The binder covers a surface of the target built around an exposed β-strand, with a patch of nonpolar side chains beside it and polar loops at its rim. The target is a peptidase A2 domain-containing protein from Candidatus Andersenbacteria bacterium RIFCSPHIGHO2_12_FULL_45_11, and the starting design is an 89-residue minibinder. All structures and outcomes come from comparing computed models, not from measurement.

Target sequence: MKFAYKKSFVDPVPGFETGLIYRPIIPIILVGHTGELRFNALVDTGSDQTILPLVDVESITGLTIDRSIVSSVQGRLEHHTENLFLGNATRLRLSNDEVEYEFPGPVWFSDDGNSPAILGHSGFLEFFNISFNGSAKELTITPNDNFKGTTKKLSW

Starting binder sequence: MKERNDIMQVTNGKLKKGGYSIIVIIGGSTITFPFDTEEEMEELDFDDNADDESYIKIYFLFREASKRKLTDEDIKELYEKVKDVLKSQ

Computed backbone of the complex, before any changes:
């Protein structure tokens, strides 16, 4: 399964005045019994956890989030503290025009409104072999031996 | 010209009963654009080849539905991000 990098804009700095960068951001679907949410998530080898913003999760997906199961961590920036709440029985879907993968969590939900959606080691990278091509600005994602999900081949 | 300081994230939600939502996170705030059906949202013309009249109609929809909290540049960014979401469905 192959994805193109997505165009992103960051605060300009000297030597990078356009603020334009291409990142391995892919669509990921949080699957629930009443509905689903689609996030644009960064594939991030520097994150231990898979983290999604806590926005309309329970109302759309019907998933329960036990806010008593919390990890208070130094934010992905060194001076921010955020609370991560573990989602109960979470499932993610990753698809393109050809193939679809659906797999279990864990997925954590951040109470920081500025937190990006992140696919980290736990809940994502452990299930896939990933190749990043910086020249072509694309990544290739293939299930590995740890993958415990389902594969659906899409026609046409 | 002022630099844009807030990061915009656009998420969409589909309800099995037929509801659809575009959910915008900007500056730590959440703005939700609900539709009764996905078809109602799809009737908005987000085509890459859409004419200026179609864009202007969508612009005013987002401006009014957000209670004018979004700047012109925010709405331009939101428009492009929604197009991307629709292409990947």
């Amino acid at each position: 399964m192959k994805f193109a990098y997505k165009k992103s804009f960051v605060d300009p700095v000297p030597g990078f005045e356009t603020g334009l960068i291409y990142r391995p951001i892919i669509p990921i679907i949080l699957v629930g019994h009443t509905g689903e949410l689609r996030f644009n998530a960064l594939v991030d080898t520097g994150s231990d956890q898979t983290i999604l913003p806590l926005v309309d999760v329970e109302s759309i997906t019907g998933l329960t989030i036990d806010r008593s199961i919390v990890s208070s961590v130094q934010g992905r920036l060194e001076h921010h503290t955020e609370n991560l709440f573990l989602g109960n029985a979470t499932r993610l879907r990753l698809s393109n025009d050809e193939v679809e993968y659906e797999f279990p969590g864990p997925v954590w939900f951040s109470d920081d409104g500025n937190s990006p959606a992140i696919l980290g080691h736990s809940g994502f990278l452990e299930f896939f072999n990933i190749s990043f091509n910086g020249s072509a600005k694309e990544l290739t994602i293939t299930p590995n031996d740890n993958f415990k999900g389902t594969t659906k081949k899409l026609s046409w | 010209m002022k630099e844009r300081n807030d990061i915009m994230q656009v998420t969409n939600g589909k309800l099995k009963k037929g509801g659809y939502s575009i959910i915008v996170i900007i500056g730590g705030s959440t703005i939700t654009f609900p539709f009764d059906t996905e078809e109602e949202m799809e009737e908005l013309d987000f085509d890459d080849n859409a004419d200026d009249e179609s864009y202007i109609k969508i612009y005013f929809l987002f401006r009014e539905a957000s209670k004018r909290k979004l700047t012109d540049e925010d709405i331009k960014e939101l428009y492009e991000k929604v197009k991307d979401v629709l292409k990947s469905q």

In the starting model, binder Asn12, Lys14 and Lys16 pair through their backbones with target Arg38, Glu36 and Thr34. Binder Thr11, Leu15 and Ile25 cover the nonpolar patch. Each mutant is made from, and compared with, the incumbent, meaning the best design so far. Below, target residues are labelled as such, and all others belong to the binder.

The first mutant is N5G/N12F/D52E. Asn5 grazes target Asp11, Asn12 in strand 1 pairs with and rests against target Arg38, and Asp52 in helix 2 has no steady contact. Should these mutations be made, recognition of the target is predicted to improve. Phe12 keeps the backbone pairing, and hydrogen bonds appear from Asp84 to target Asn40 and from the Lys87 backbone to target Arg38. The benefit may be indirect, and no single mutation can be credited. All three are carried forward.

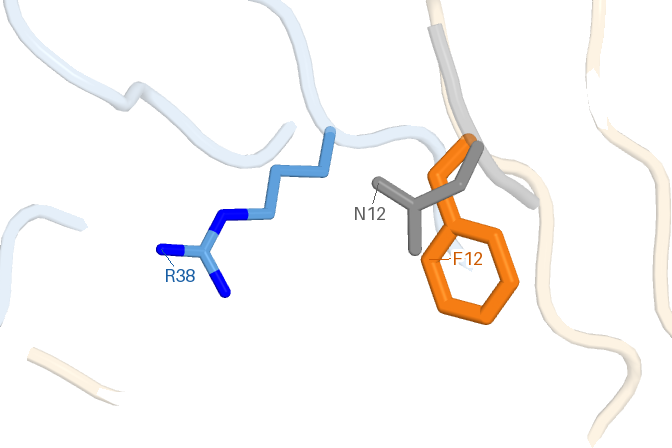
N12F beside target Arg38, with the old side chain in gray, the new one in orange and the target in blue. The close-ups each come from a single predicted structure, whose polar contacts are dashed; the discussion ignores those that don't recur across predictions.

M1E/K2I/K81L alters the N-terminal loop and helix 3, where only Lys2 brushes the target, at Asp11. As a result of these mutations, some predicted affinity is lost. The pose shifts, and although Phe12 settles against target Arg38, Thr32 loses its hydrogen bond to target Asp56 and Asp84 releases target Lys6 and Asn40. None of the new side chains holds a contact, so the cause of the shift is unclear.

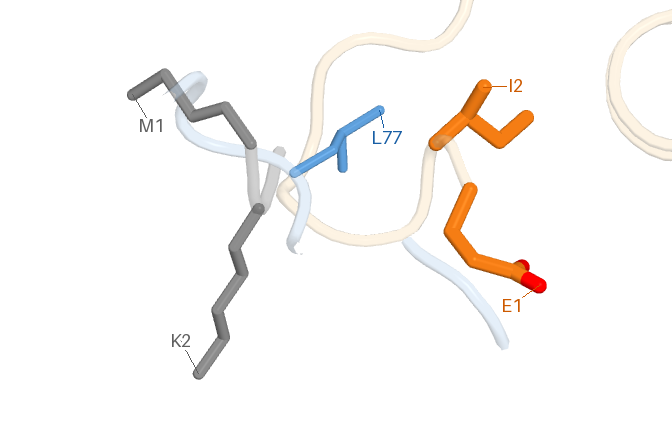
K2I and M1E with target Leu77, the old binder laid onto the new pose.

In E3K/Q9R/K87R, Glu3 has no steady partner, Gln9 in strand 1 hydrogen-bonds to the backbone of target Ser115 and Ala117, and the Lys87 backbone bonds to target Arg38. Binding after these mutations is predicted to be weaker. Arg87 keeps its backbone bond, while Arg9 lies along target Ser115 and Pro116 and bonds to the backbone of target Asn114. A long, charged side chain may fit this loop poorly, though the mutant does not isolate it.

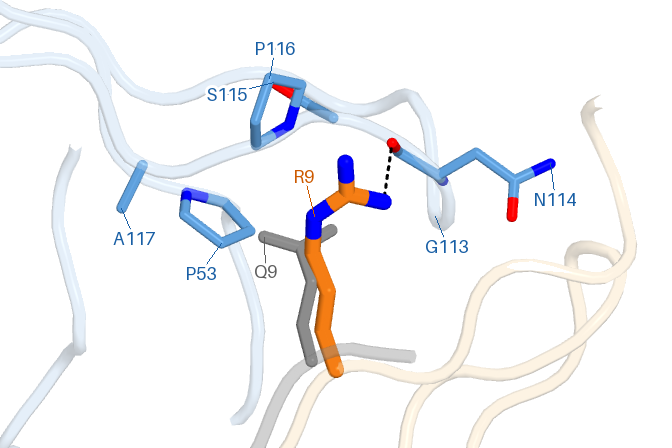
Q9R beside target Pro53 and the loop from Gly113 to Ala117.

T11Q/K87R/Q89A replaces Thr11, which sits on target Leu37, Phe39 and Val55, along with Lys87 and Gln89, whose backbones bond to target Arg38 and Asp97 respectively. Should this set be introduced, recognition is expected to continue essentially unaltered. Gln11 retains only target Phe39 and both C-terminal bonds disappear, but Thr30 meets target Val55, which may compensate. The incumbent stays.

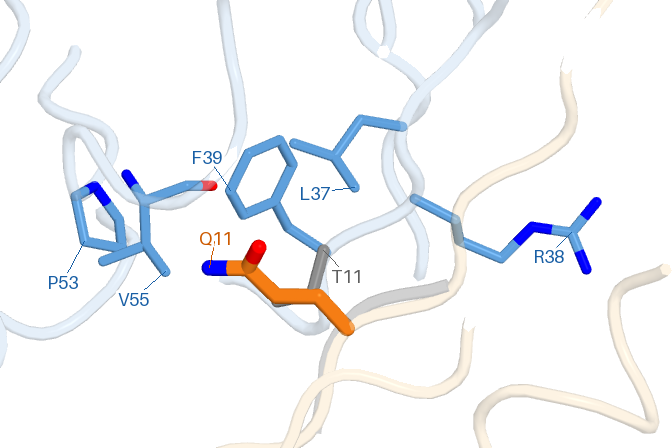
T11Q among target Leu37, Arg38, Phe39, Pro53 and Val55.

F12Y/L15K/P34E changes Phe12, paired with target Arg38, Leu15, lying against target Ile60, and Pro34, which has no steady contact. As a result, predicted affinity is neither appreciably gained nor lost, and the incumbent is retained. Tyr12 keeps the pairing, and Lys15 still reaches target Ile60, probably through the hydrocarbon part of its side chain. The polar contacts of Thr32 and Asp84 are lost, which suggests that they are dispensable.

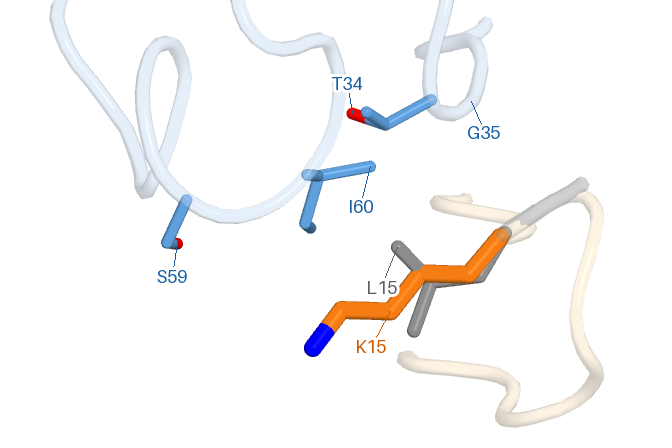
L15K near target Thr34, Gly35, Ser59 and Ile60.

Y79K exchanges a helix 3 residue that has no lasting contact with the target. Modelled binding after this mutation is about the same. Lys79 also stays off the interface, which probably explains the tolerance, and it is not adopted.

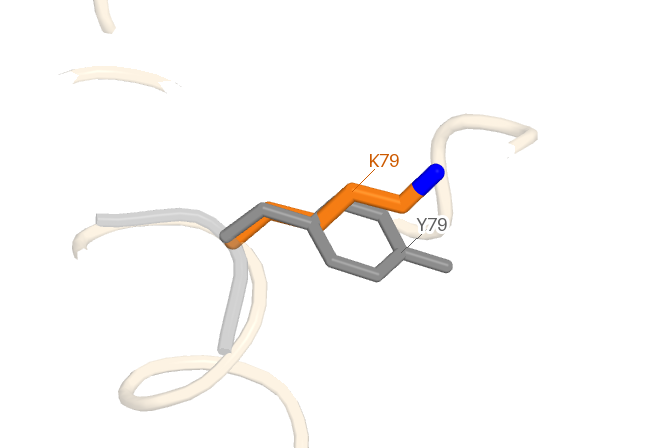
Y79K, with no target residue close enough to be drawn.

I23K alters strand 2, where Ile23 rests on target Val55 and Asp56. Should it be made, recognition is predicted to deteriorate sharply. The binder can no longer be placed reliably on the target. Although the nearby aspartate might seem to invite a lysine, the position appears to need compact nonpolar packing, or the strand-favoring shape of isoleucine.

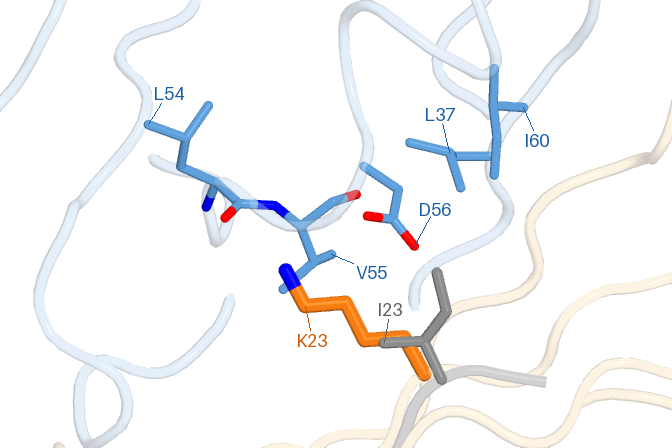
I23K laid onto the earlier pose, with target Leu37, Val55, Asp56 and Ile60.

G5R/L15T/I23M replaces the noncontacting Gly5, Leu15 on target Ile60, and Ile23 on target Val55 and Asp56. As a result of these mutations, much of the predicted affinity is lost. No dependable model of the complex emerges. Disturbing neighboring nonpolar contacts is a plausible cause, but the shares of Thr15 and Met23 cannot be separated.

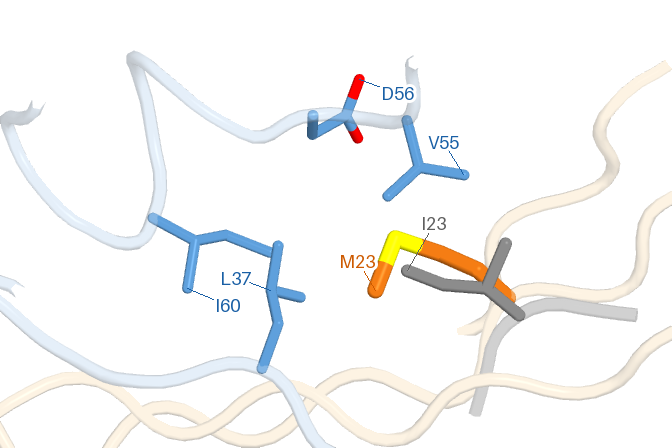
I23M with target Leu37, Val55, Asp56 and Ile60.

Q9K changes only the glutamine that bonds to the backbone of target Ser115 and Ala117. Binding after Q9K is computed to be far weaker, and the pose becomes uncertain. Together with the earlier mutant containing Arg9, this suggests that a positive charge is poorly accommodated against the loop.

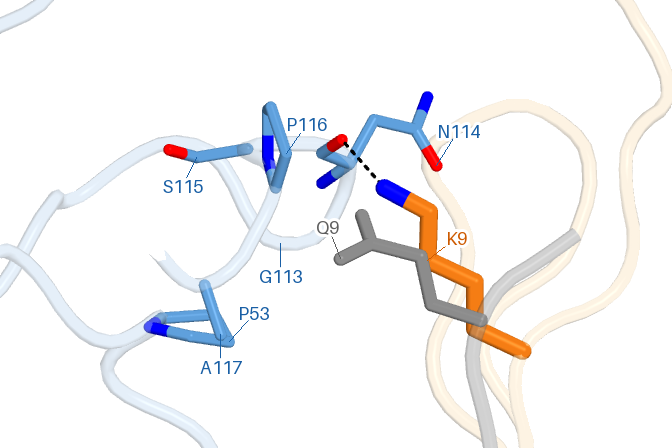
Q9K next to target Pro53 and Gly113 through Ala117.

In G5R/I7Y/Q89N, Gly5 and Ile7 are loop residues without steady partners, and Gln89 shares a backbone hydrogen bond with target Asp97. Should these mutations be made, predicted recognition remains about level. Tyr7 lies across target Asn114, Ser115 and Pro116, but Gln9 loses its bond to target Ser115 and Gly28 its bond to target Asn114. The gains and losses may cancel, and the incumbent stands.

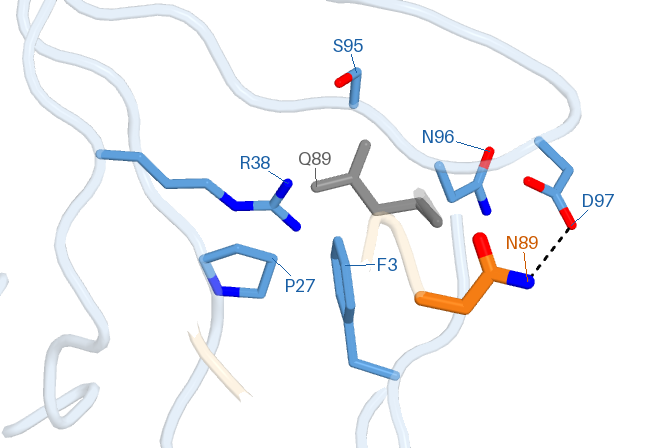
Q89N with target residues including Arg38, Ser95, Asn96 and Asp97.

E3L/R4L/Q9L puts leucine in place of Glu3, which has no contact, Arg4, which skims target Phe9 and Val10, and Gln9, which bonds to target Ser115 and Ala117. As a result, predicted affinity is gained by a large margin, and this mutant becomes the incumbent. Leu4 packs against target Val10 and Phe16, while Leu9 only lightly meets the glutamine's former partners. The pose shifts, so that Asp45 forms a salt bridge with target Arg38 and the Asp47 backbone bonds to target Lys7, while Thr32 and Asp84 give up their polar contacts. In this pose helix 2 lies along the target from Lys7 to Asp11. Nonpolar packing at position 4 and an uncharged residue at position 9 may both favor the arrangement, but neither is tested alone.

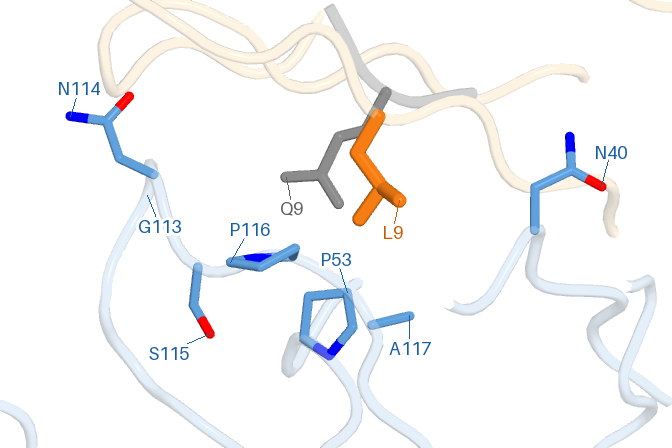
Q9L with target Asn40, Pro53 and the Gly113 to Ala117 loop.

L4M/L15A/R63W alters Leu4 on target Val10 and Phe16, Leu15 on target Ile60, and Arg63, which forms a salt bridge from helix 2 to target Asp11. Binding after these mutations is predicted to be much weaker. Met4 and Trp63 hold no steady contacts, and Ala15 merely brushes target Thr34 and Gly35, apparently too short to reach target Ile60. Any of these losses could contribute.

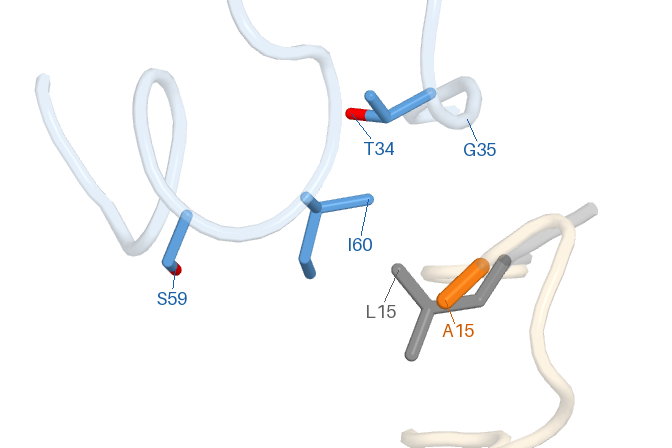
L15A near target Thr34, Gly35, Ser59 and Ile60.

In K2L/D6N/F12L, Lys2 is free of the target, Asp6 grazes target Phe9 and Val10, and Phe12 both pairs with and leans on target Arg38. Should the three be replaced, recognition is expected to deteriorate greatly. Leu12 keeps the pairing but not the packing. The pose moves, restoring the contacts of Asp84 but parting Asp45 from target Arg38 and Asp47 from target Lys7 and Asn40. The aromatic ring may help position the target arginine, although the loop mutations could also be responsible.

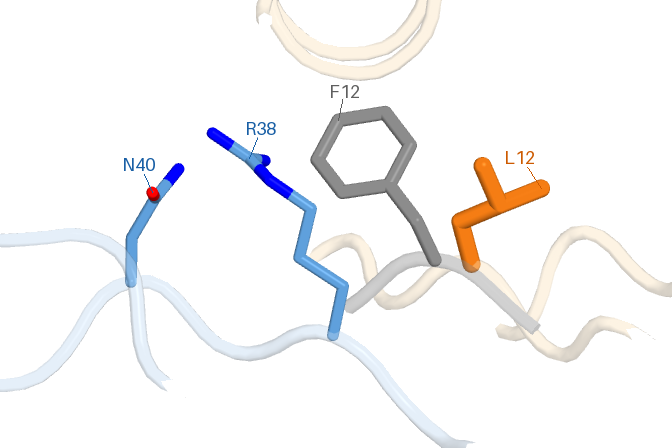
F12L beside target Arg38 and Asn40.

G28E/Y55N/F60T changes Gly28, whose backbone bonds to target Asn114, and two helix 2 aromatics: Tyr55, on target Lys7, Ser8 and Phe9, and Phe60, on target Phe9. As a result, a great deal of computed affinity is lost, and no trustworthy pose remains. Small polar residues probably cannot cover target Phe9 as the rings do, and glutamate may also strain the loop at position 28.

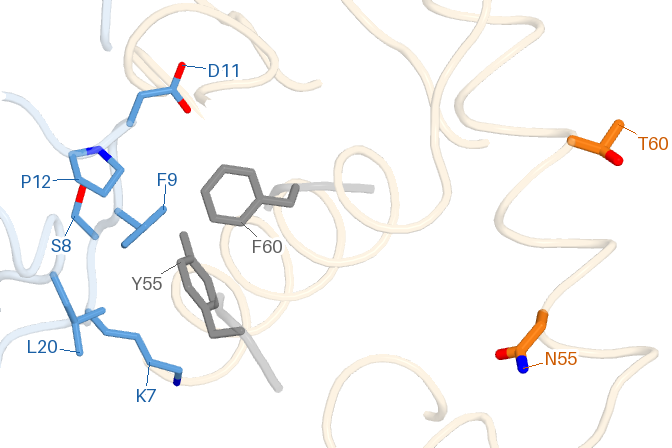
Y55N and F60T laid onto the earlier pose, with target Lys7, Ser8, Phe9 and Leu20.

L15I swaps the leucine resting on target Ile60 for its isomer. Predicted binding after this mutation is far weaker, with the binder's placement left uncertain. Since lysine is tolerated here in an earlier design, shape may matter more than hydrophobicity. Isoleucine, like the threonine tried before, branches at the β-carbon and may crowd the site.

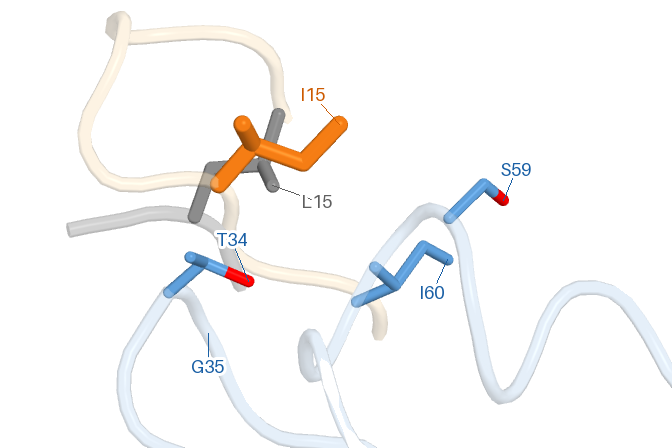
L15I with target Thr34, Gly35, Ser59 and Ile60.

L4W/D6M/Y59M replaces Leu4 on target Val10 and Phe16, Asp6 at the edge of target Phe9 and Val10, and Tyr59, which spans target Phe9 to Asp11 and hydrogen-bonds to that aspartate. Should these mutations be made, modelled recognition deteriorates severely. The complex is too uncertain for contacts to be read. Methionine lacks the tyrosine's ring and hydroxyl, and tryptophan may be too bulky at position 4, so several causes are possible.

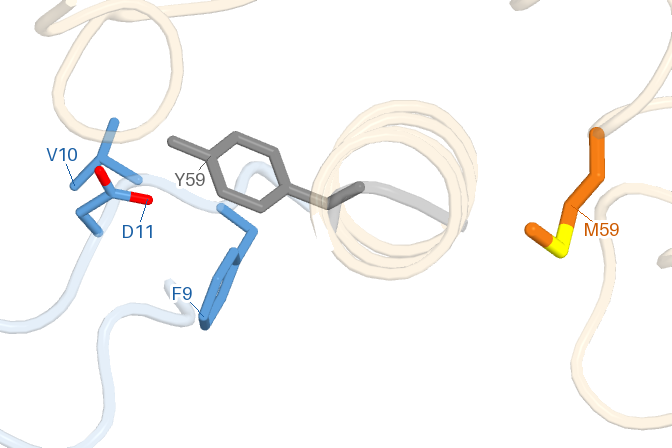
Y59M laid onto the earlier pose, with target Phe9, Val10 and Asp11.

D47V changes a loop aspartate that hydrogen-bonds to target Asn40 and, through its backbone, to target Lys7. As a result of D47V, predicted affinity is gained, and the mutation is kept. Val47 preserves the backbone bond and packs against target Lys6. The Val10 backbone now bonds to target Asn40, the Gly5 backbone bonds to target Asp11, and Thr30 meets target Val55, although Tyr55 leaves target Phe9. Valine probably suits the hydrocarbon stem of the target lysine, while the asparagine still finds a partner.

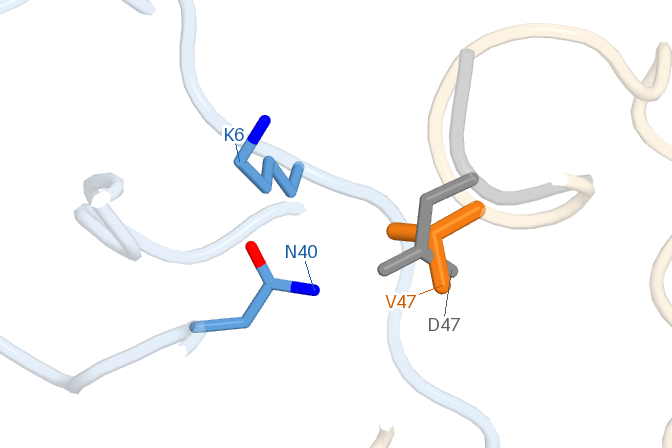
D47V with target Lys6 and Asn40.

The best design overall carries E3L/R4L/N5G/Q9L/N12F/D47V/D52E. It is predicted to bind far better than the starting design, and its interface is modelled with confidence.

Final binder sequence: MKLLGDIMLVTFGKLKKGGYSIIVIIGGSTITFPFDTEEEMEELDFVDNADEESYIKIYFLFREASKRKLTDEDIKELYEKVKDVLKSQ

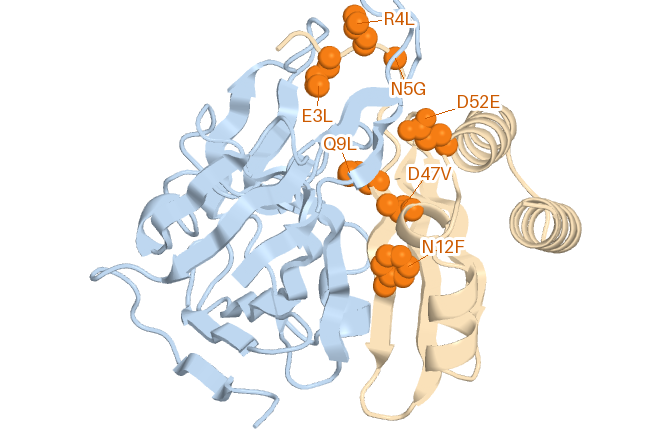
The final complex, with the target in pale blue, the binder in pale orange and the side chains that differ from the start as orange spheres.

The predictions favor a binder that pairs its backbone with target Thr34, Glu36 and Arg38 and covers the adjoining patch with uncharged side chains. Leu9 and Ile25 meet target Pro53, Thr11 meets target Leu37 and Phe39, Leu15 meets target Ile60, and Ile23 lies against target Asp56. Target Arg38 appears best served by an aromatic ring at position 12, with the acidic Glu42 and Asp45 nearby.

They also favor coverage of the target's N-terminal region. Nonpolar Val47 and acidic Asp48 engage target Lys6, the rings of Tyr59 and Phe60 cover target Phe9, and Tyr55 and Ile56 rest on target Leu20. At the margins, Glu52 hydrogen-bonds to target Tyr22 and Arg63 pairs with target Asp11. The clearest things to avoid are lysine at position 9 or 23 and isoleucine at position 15, each disfavored on its own. Replacing Leu4 or Arg63, or removing the rings at position 12 or in helix 2, also looks costly in the models, though that evidence comes only from combined mutations.